Designing a minibinder against a Rhodobacterales lysozyme

The target was a lysozyme from Rhodobacterales, possibly one domain of a larger protein.

Target sequence: MHMTDRGLLALVRHEGLVPGPYLDVKNIWTFGIGHTAAAGPPDPARLPRGMPADLDAGIREAFRVFRTDLAAYEAEVLRAVKVPLEPHEFDALVSFHYNTGGIAKASLTRHLNAGNRAAAAPCLSAGEYRGR

The starting minibinder had 68 residues: DILERKKEKAEKLIKAIQKSAETVRESLEESGIKLSGEITEKEQDVEAGIVLFNIGDDELEIRFDPNQ

In silico complex, binder last:
């Protein structure tokens, strides 16, 4: 199962695109579309500082890393959530996991797996993670 | 003198951004995002290194200068 086109675009819009390394508001080295070393390589702290000389190559690299990160987060959501998901629910859960890394330990995951969608509902609205 | 260097840098950045819209479109499509319209520049803040692109009726913020 993969995110819908609408869910993917919403995630990219929420994260924005920076084709060079930067420190986010929490002072975490970040690159591309919200990528940090917690998601895997590359480590943004080890990238050359400033904008890449070839912006097109930087943009392509940002999206290459995004696709790798996204595939991993989708797989982790599918492993953690044991109940059938509607497309908009999957979009919301992947977006949550992309932003927090917390799908395996989140209370919303436990509620869903126990069949209590009402307790998980605030996070699943509109197929988007609504925190920030 | 310093002002002239800032203008030259800004003009290079603007040209690079204009060329990059197609790369952004191609990359979004390669990521599975089906676009209904062109990606066009909406507005820019060259000193902050921020460009807003239109994607159909929506907006995408792209930052091109992480070291403001």
């Amino acid at each position: 199962m993969h995110m819908t086109d609408r869910g993917l675009l919403a995630l990219v819009r929420h994260e924005g695109l920076v084709p060079g390394p930067y420190l986010d508001v929490k002072n975490i080295w970040t690159f591309g579309i919200g990528h940090t070393a917690a998601a895997g390589p590359p480590d943004p702290a080890r990238l050359p500082r400033g904008m890449p000389a070839d912006l097109d190559a930087g943009i392509r690299e940002a999206f290459r890393v995004f696709r790798t990160d996204l595939a991993a987060y989708e797989a982790e959501v599918l492993r953690a959530v044991k109940v059938p998901l509607e497309p908009h629910e999957f979009d919301a859960l992947v977006s949550f996991h992309y932003n927090t890394g917390g799908i395996a330990k989140a209370s919303l995951t436990r509620h869903l797996n126990a069949g209590n969608r009402a307790a998980a509902a605030p996070c699943l609205s509109a197929g988007e993670y609504r925190g920030r | 003198d310093i002002l002239e260097r800032k203008k030259e840098k800004a003009e290079k950045l603007i040209k690079a951004i204009q060329k990059s819209a197609e790369t952004v479109r191609e990359s979004l499509e390669e990521s599975g995002i089906k676009l209904s319209g062109e990606i066009t520049e909406k507005e820019q803040d060259v000193e902050a290194g921020i460009v807003l692109f239109n994607i159909g009726d929506d907006e995408l913020e792209i930052r091109f200068d992480p070291n403001q």

The site included a hydrophobic patch on the target's helices (Leu8, Leu9, Val12, Ile59, Phe63), bordered by Asp56, Arg13, Arg60 and Arg67, together with loops carrying Leu17, Val18 and Met51. The binder met it mainly with its first helix, the following loop and its third strand. All structures and binding effects described here were computed, not measured. Each design altered the working design, the best one up to that point.

The first design carried Pro66→Trp, and computed binding stayed about level. In this binder loop, proline had rested against target Val18 and Met51, whereas tryptophan touched Met51 and Leu55. Nearby binder residues gained contacts, but a salt bridge to target Arg13 and a backbone hydrogen bond with target Leu17 disappeared. Gains and losses may have cancelled, and the change was not kept.

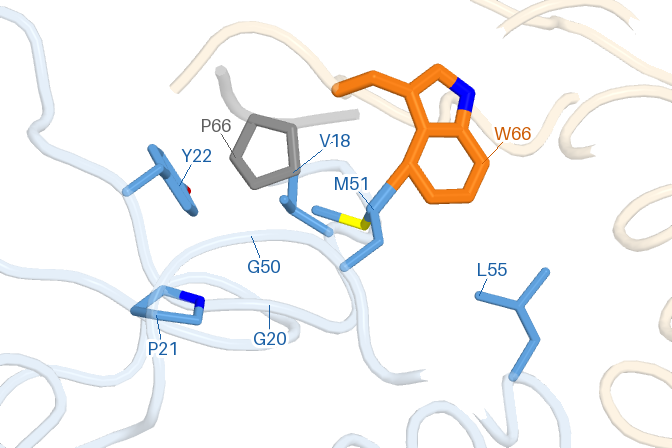
Pro66→Trp near target Val18, Met51 and Leu55, with the old side chain in gray, the new one in orange and target residues in blue. Throughout, dashed lines are the polar contacts of just the one model drawn; some don't hold up in repeat predictions, and the text doesn't count them.

With Thr23→Ile + Glu30→Lys, predicted affinity decreased, and the binder could not be placed reliably. On its first helix, Thr23 had hydrogen-bonded to target Asp56, and Glu30 had formed a salt bridge with target Arg67. Isoleucine lacks the hydroxyl and lysine reverses the charge, so either could have been responsible.

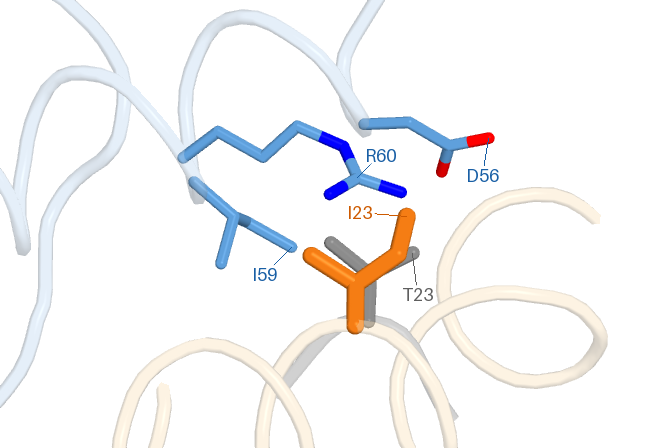
Thr23→Ile beside target Asp56, Ile59 and Arg60.

Thr23→Asn + Ile33→Asn + Pro66→Ser was far inferior by the score, and its position on the target was uncertain. The original residues had supplied nonpolar contact: Thr23 with target Ile59, Ile33 with target Leu8 and Leu9, and Pro66 with target Val18 and Met51. More polar replacements probably suited those surfaces poorly.

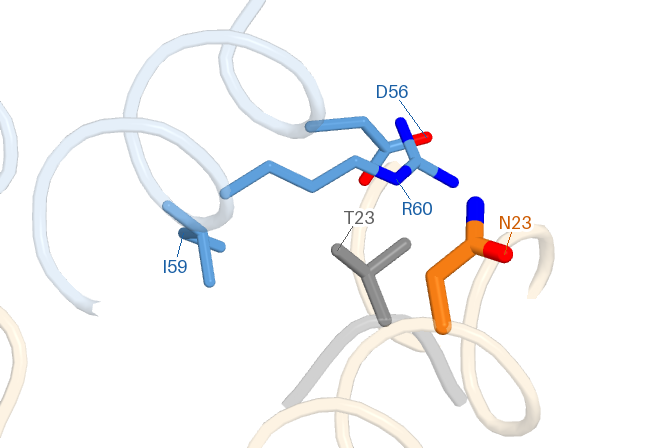
Thr23→Asn, laid onto the earlier design's pose, with target Asp56, Ile59 and Arg60.

Computed binding went down sharply for Gly32→His + Arg63→Phe, which gave no dependable model of the complex. Gly32, in the binder's loop, had only grazed target Asp5 and Leu8. Arg63, on the third strand, had paired its backbone with target Leu17 and leaned against Val18. Phenylalanine could make the same backbone bond, so the contacts did not explain the loss.

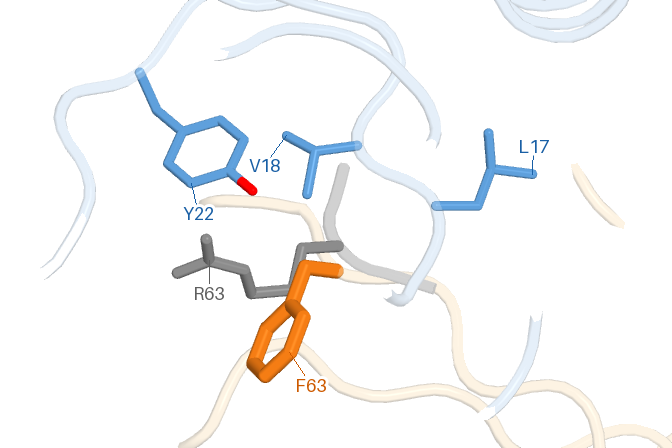
Arg63→Phe with target Leu17, Val18 and Tyr22.

Ala16→Leu + Gly32→Val + Phe64→Val brought a large decrease in predicted affinity and left the binding arrangement unresolved. Binder Ala16 had lain at the edge of target Leu55, and Phe64 had covered target Met51. The shorter valine may have failed to reach that methionine, or replacing Gly32 may have strained the loop.

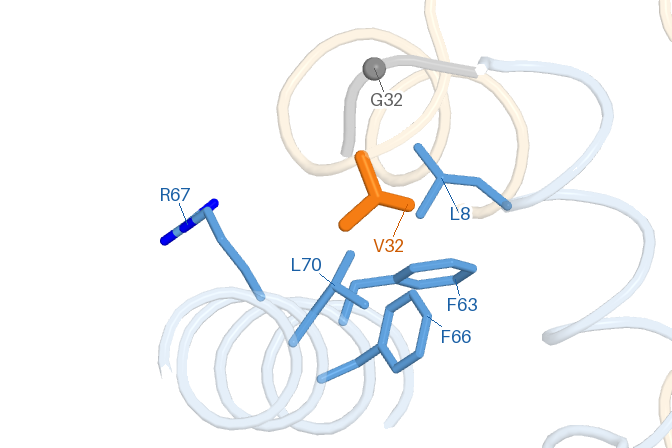
Gly32→Val near target Leu8, Phe63 and Arg67.

The design with Lys19→Tyr + Thr23→Met was inferior by the score and lacked a trustworthy placement. Binder Lys19 had only brushed target Asp56, while Thr23 had hydrogen-bonded to it. Together the changes removed a positive charge and a short hydrogen-bond donor beside that carboxylate, a plausible cost.

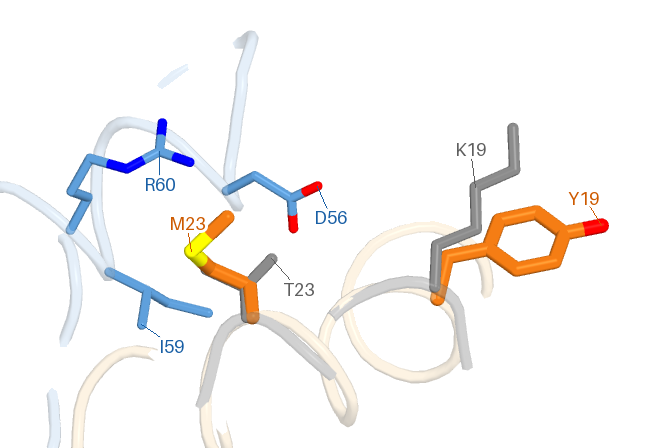
Lys19→Tyr + Thr23→Met beside target Asp56, Ile59 and Arg60.

For Thr23→Asn + Gly32→Ala + Asp65→Asn, computed binding went down steeply, and the complex was again ill defined. Binder Asp65 had made only glancing contact with target Met51, making the others likelier causes. Asparagine can donate a hydrogen bond but lacks threonine's shape and methyl group, and even alanine restricts backbone angles available to glycine.

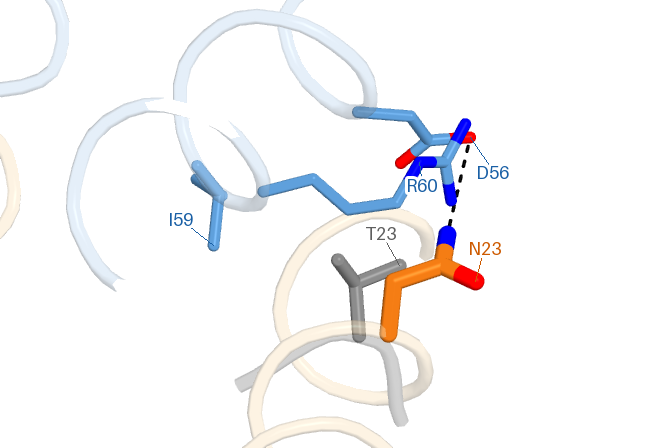
Thr23→Asn with target Asp56, Ile59 and Arg60.

Ser20→Gln decreased predicted affinity, with no reliable bound position emerging. This helix serine had hydrogen-bonded to target Asp56. Because the change stood alone, the loss belonged to position 20. Glutamine is also polar but longer, which suggested that the spot needed a short donor.

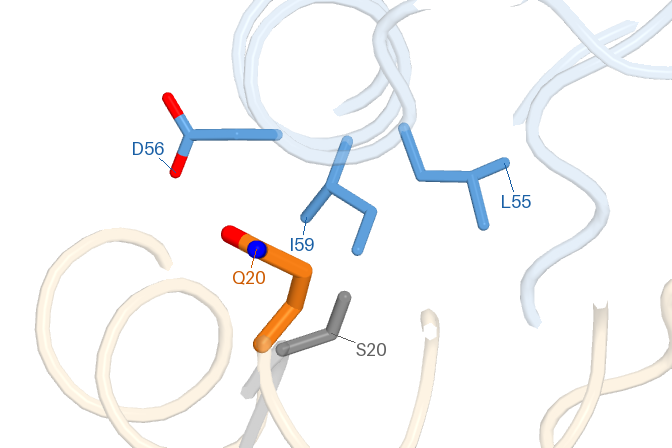
Ser20→Gln among target Leu55, Asp56 and Ile59.

With Ile33→Val, predicted affinity increased greatly. Valine preserved the loop's contacts with target Leu8 and Leu9 and added Asp5. Binder Leu28 now reached target Leu9, Leu60 met target Gly16, and the Lys34 backbone hydrogen-bonded to target Asp5, although Val24 lost target Ile59. Removing one carbon apparently let the loop settle closer while staying hydrophobic. This became the working design.

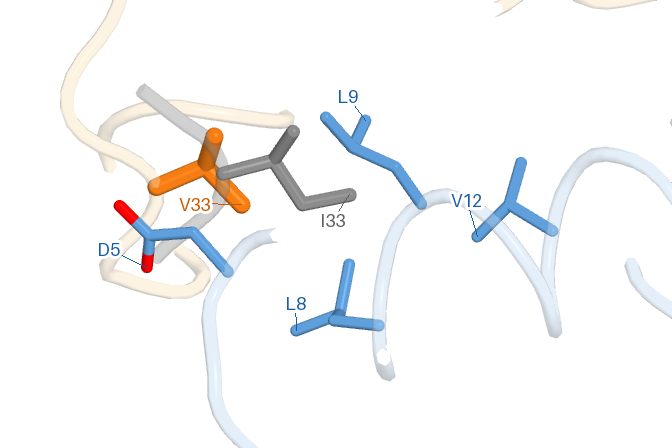
Ile33→Val with target Asp5, Leu8, Leu9 and Val12.

Leu28→Phe + Arg63→Trp was far inferior by the score. Both aromatic side chains kept their predecessors' contacts, with Phe28 adding target Val12 and Trp63 adding target Tyr22. However, the binder lost the Lys34 bond to target Asp5 and the Leu60 contact with target Gly16. The extra bulk may have disturbed the fit despite touching more of the target.

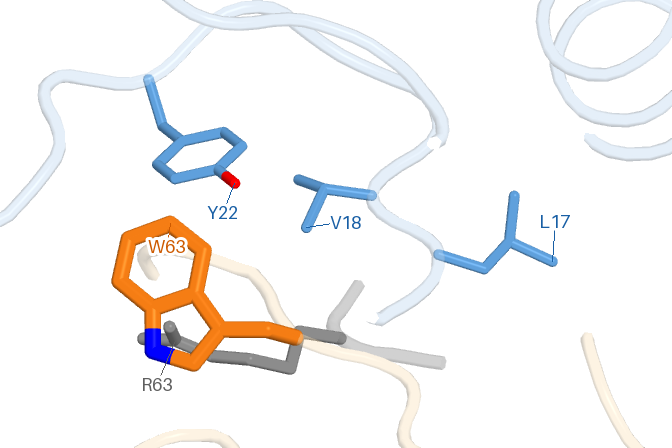
Arg63→Trp beside target Leu17, Val18 and Tyr22.

Glu26→Tyr + Ile62→Thr sent computed binding far down and left the binder's placement in doubt. Helix residue Glu26 had formed a salt bridge with target Arg60, and strand residue Ile62 had nestled against target Leu17 and Pro19. Losing the charge, the hydrophobic cover or both could have accounted for the result.

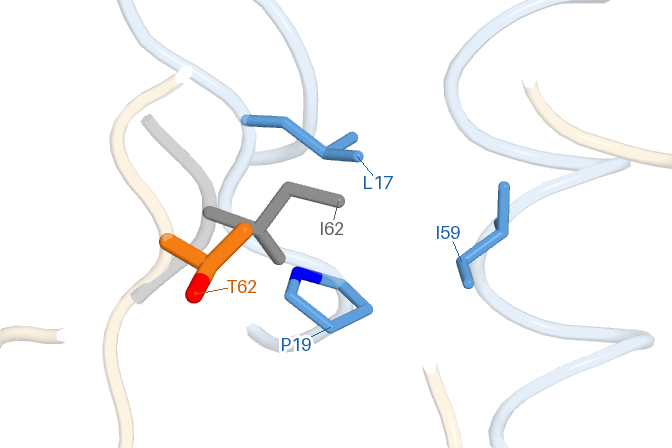
Ile62→Thr near target Leu17, Pro19 and Ile59.

After Lys12→Ile + Lys34→Arg, predicted affinity decreased sharply. Binder position 12 had no steady contact with the target in either form, and Arg34 retained the loop's backbone hydrogen bond to target Asp5. The contacts offered no explanation.

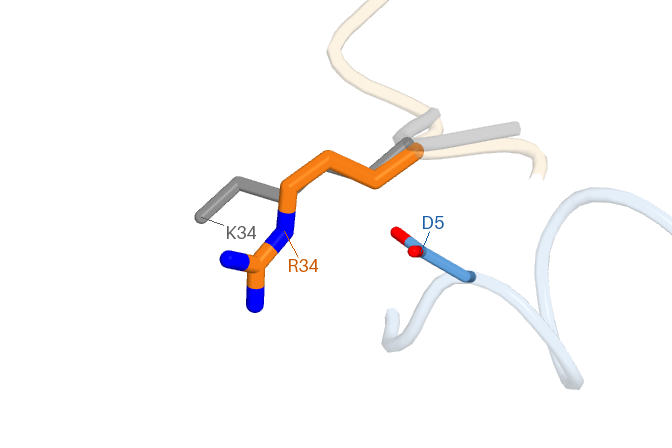
Lys34→Arg next to target Asp5.

Asp1→Ser + Ser27→Glu + Leu60→Met was superior by the score. On the binder's helix, Ser27 had touched target Phe63. Glutamate kept that contact, formed salt bridges with target Arg60 and Arg67, and gained a backbone hydrogen bond with Arg67, while binder Glu30 lost its own bridge to that arginine. Met60 traded target Val12, Gly16 and Leu17 for Leu9, and position 1 stayed clear of the interface. Binder Val24 regained target Ile59, but Val33 lost Leu9 and Lys34 lost its bond to Asp5. An acid between the arginines was a plausible source of the gain, though it was not tested alone. All three changes entered the working design.

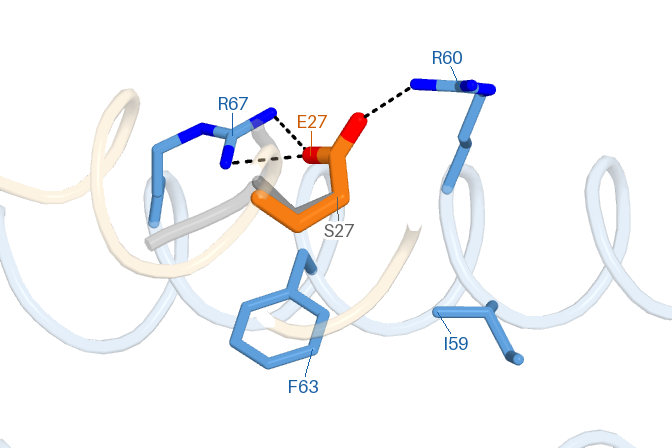
Ser27→Glu with target Ile59, Arg60, Phe63 and Arg67.

Glu61→Ala left predicted affinity essentially unchanged. Both residues at this strand position merely skimmed target Leu17, suggesting that the side chain contributed little. Binder Leu13 lost target Leu55 and Ile62 lost target Leu17, without evident cost. The working design kept its glutamate.

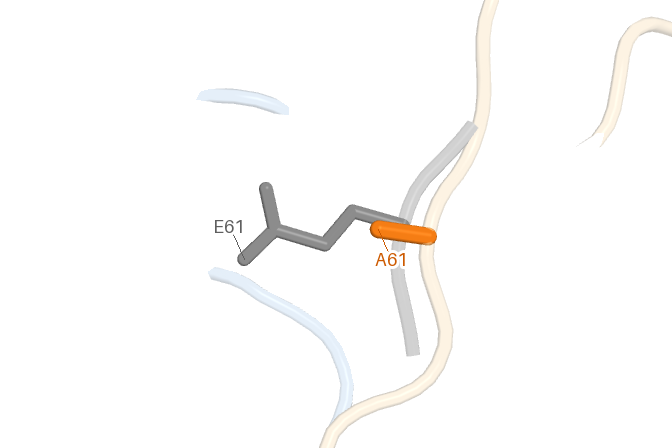
Close-up of Glu61→Ala, with no target residue near enough to be drawn.

Computed binding went up with Leu13→Asn + Ile14→Val. On the binder's first helix, Leu13 had touched target Met51 and Leu55, whereas asparagine touched only Met51. Position 14 had no lasting target contact before or after. Binder Ile17 gained target Met51 and Ser20 gained target Leu55, so the helix may have seated better, though neither change was isolated. Both were carried forward.

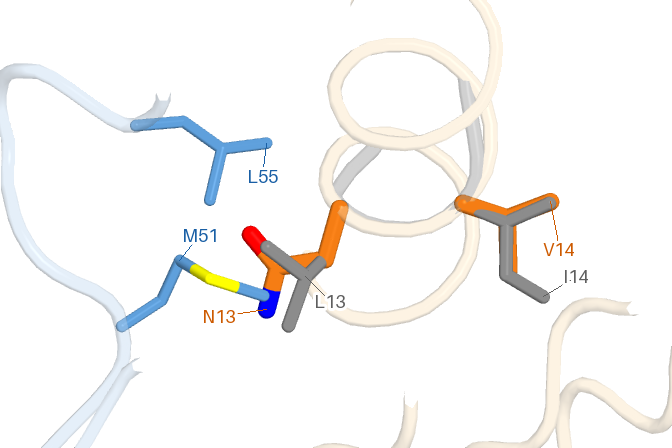
Leu13→Asn + Ile14→Val near target Met51 and Leu55.

Leu35→Arg + Arg63→Lys proved far inferior by the score. Loop residue Leu35 had lain against target Leu9, but arginine only grazed Asp5, Arg6 and Leu9. Lys63 kept the backbone bond with target Leu17 and touched Val18. Binder Asp58 lost a salt bridge with target Arg6, Met60 lost target Leu9, and Asn13 lost target Met51. A positive charge beside target Leu9 and Arg6 may have been disruptive, though the lysine could also have contributed. Neither change was kept.

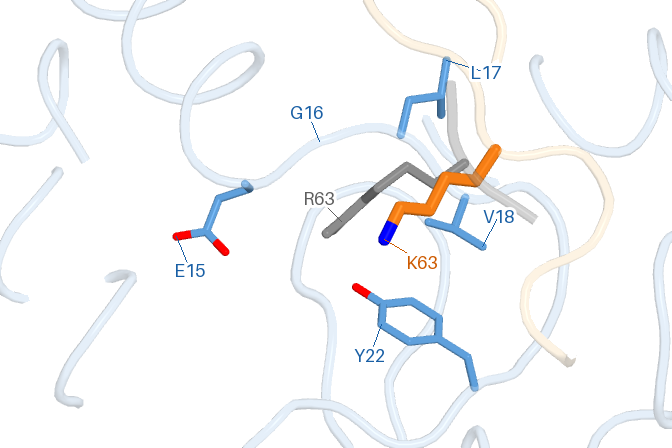
Arg63→Lys with target Gly16, Leu17, Val18 and Tyr22.

The best design overall combined Asp1→Ser + Leu13→Asn + Ile14→Val + Ser27→Glu + Ile33→Val + Leu60→Met. It was far superior to the start by the score, and its interface was predicted with confidence.

Final sequence: SILERKKEKAEKNVKAIQKSAETVREELEESGVKLSGEITEKEQDVEAGIVLFNIGDDEMEIRFDPNQ

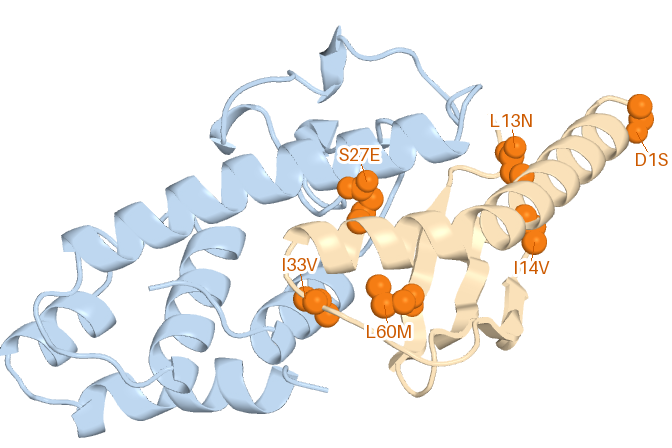
The whole final complex, with the target in pale blue, the binder in pale orange and side chains that differ from the start as orange spheres.

The predictions favored a binder that covered the target's hydrophobic patch with moderately sized nonpolar side chains: Val24 and Leu28 against target Phe63, Val33 against target Leu8, and Leu35 and Met60 against target Leu9. Valine at 33 was the only improvement traced to a single change. At the patch's edge, they favored short hydroxyl side chains at binder positions 20 and 23 for target Asp56, and glutamates at 26 and 27 for the target's arginines. Along the third strand, the best design paired its backbone with target Leu17, set Ile62 against target Leu17 and Pro19, and shared cover of target Met51 between Phe64 and helix residues Asn13 and Ile17.

The predictions argued against lengthening Ser20 to glutamine. They also disfavored designs that replaced Thr23, Gly32 or Arg63, added aromatic bulk at 28, or put polar or charged groups at 33, 35 or 62, although those lessons came from combined changes and were less certain.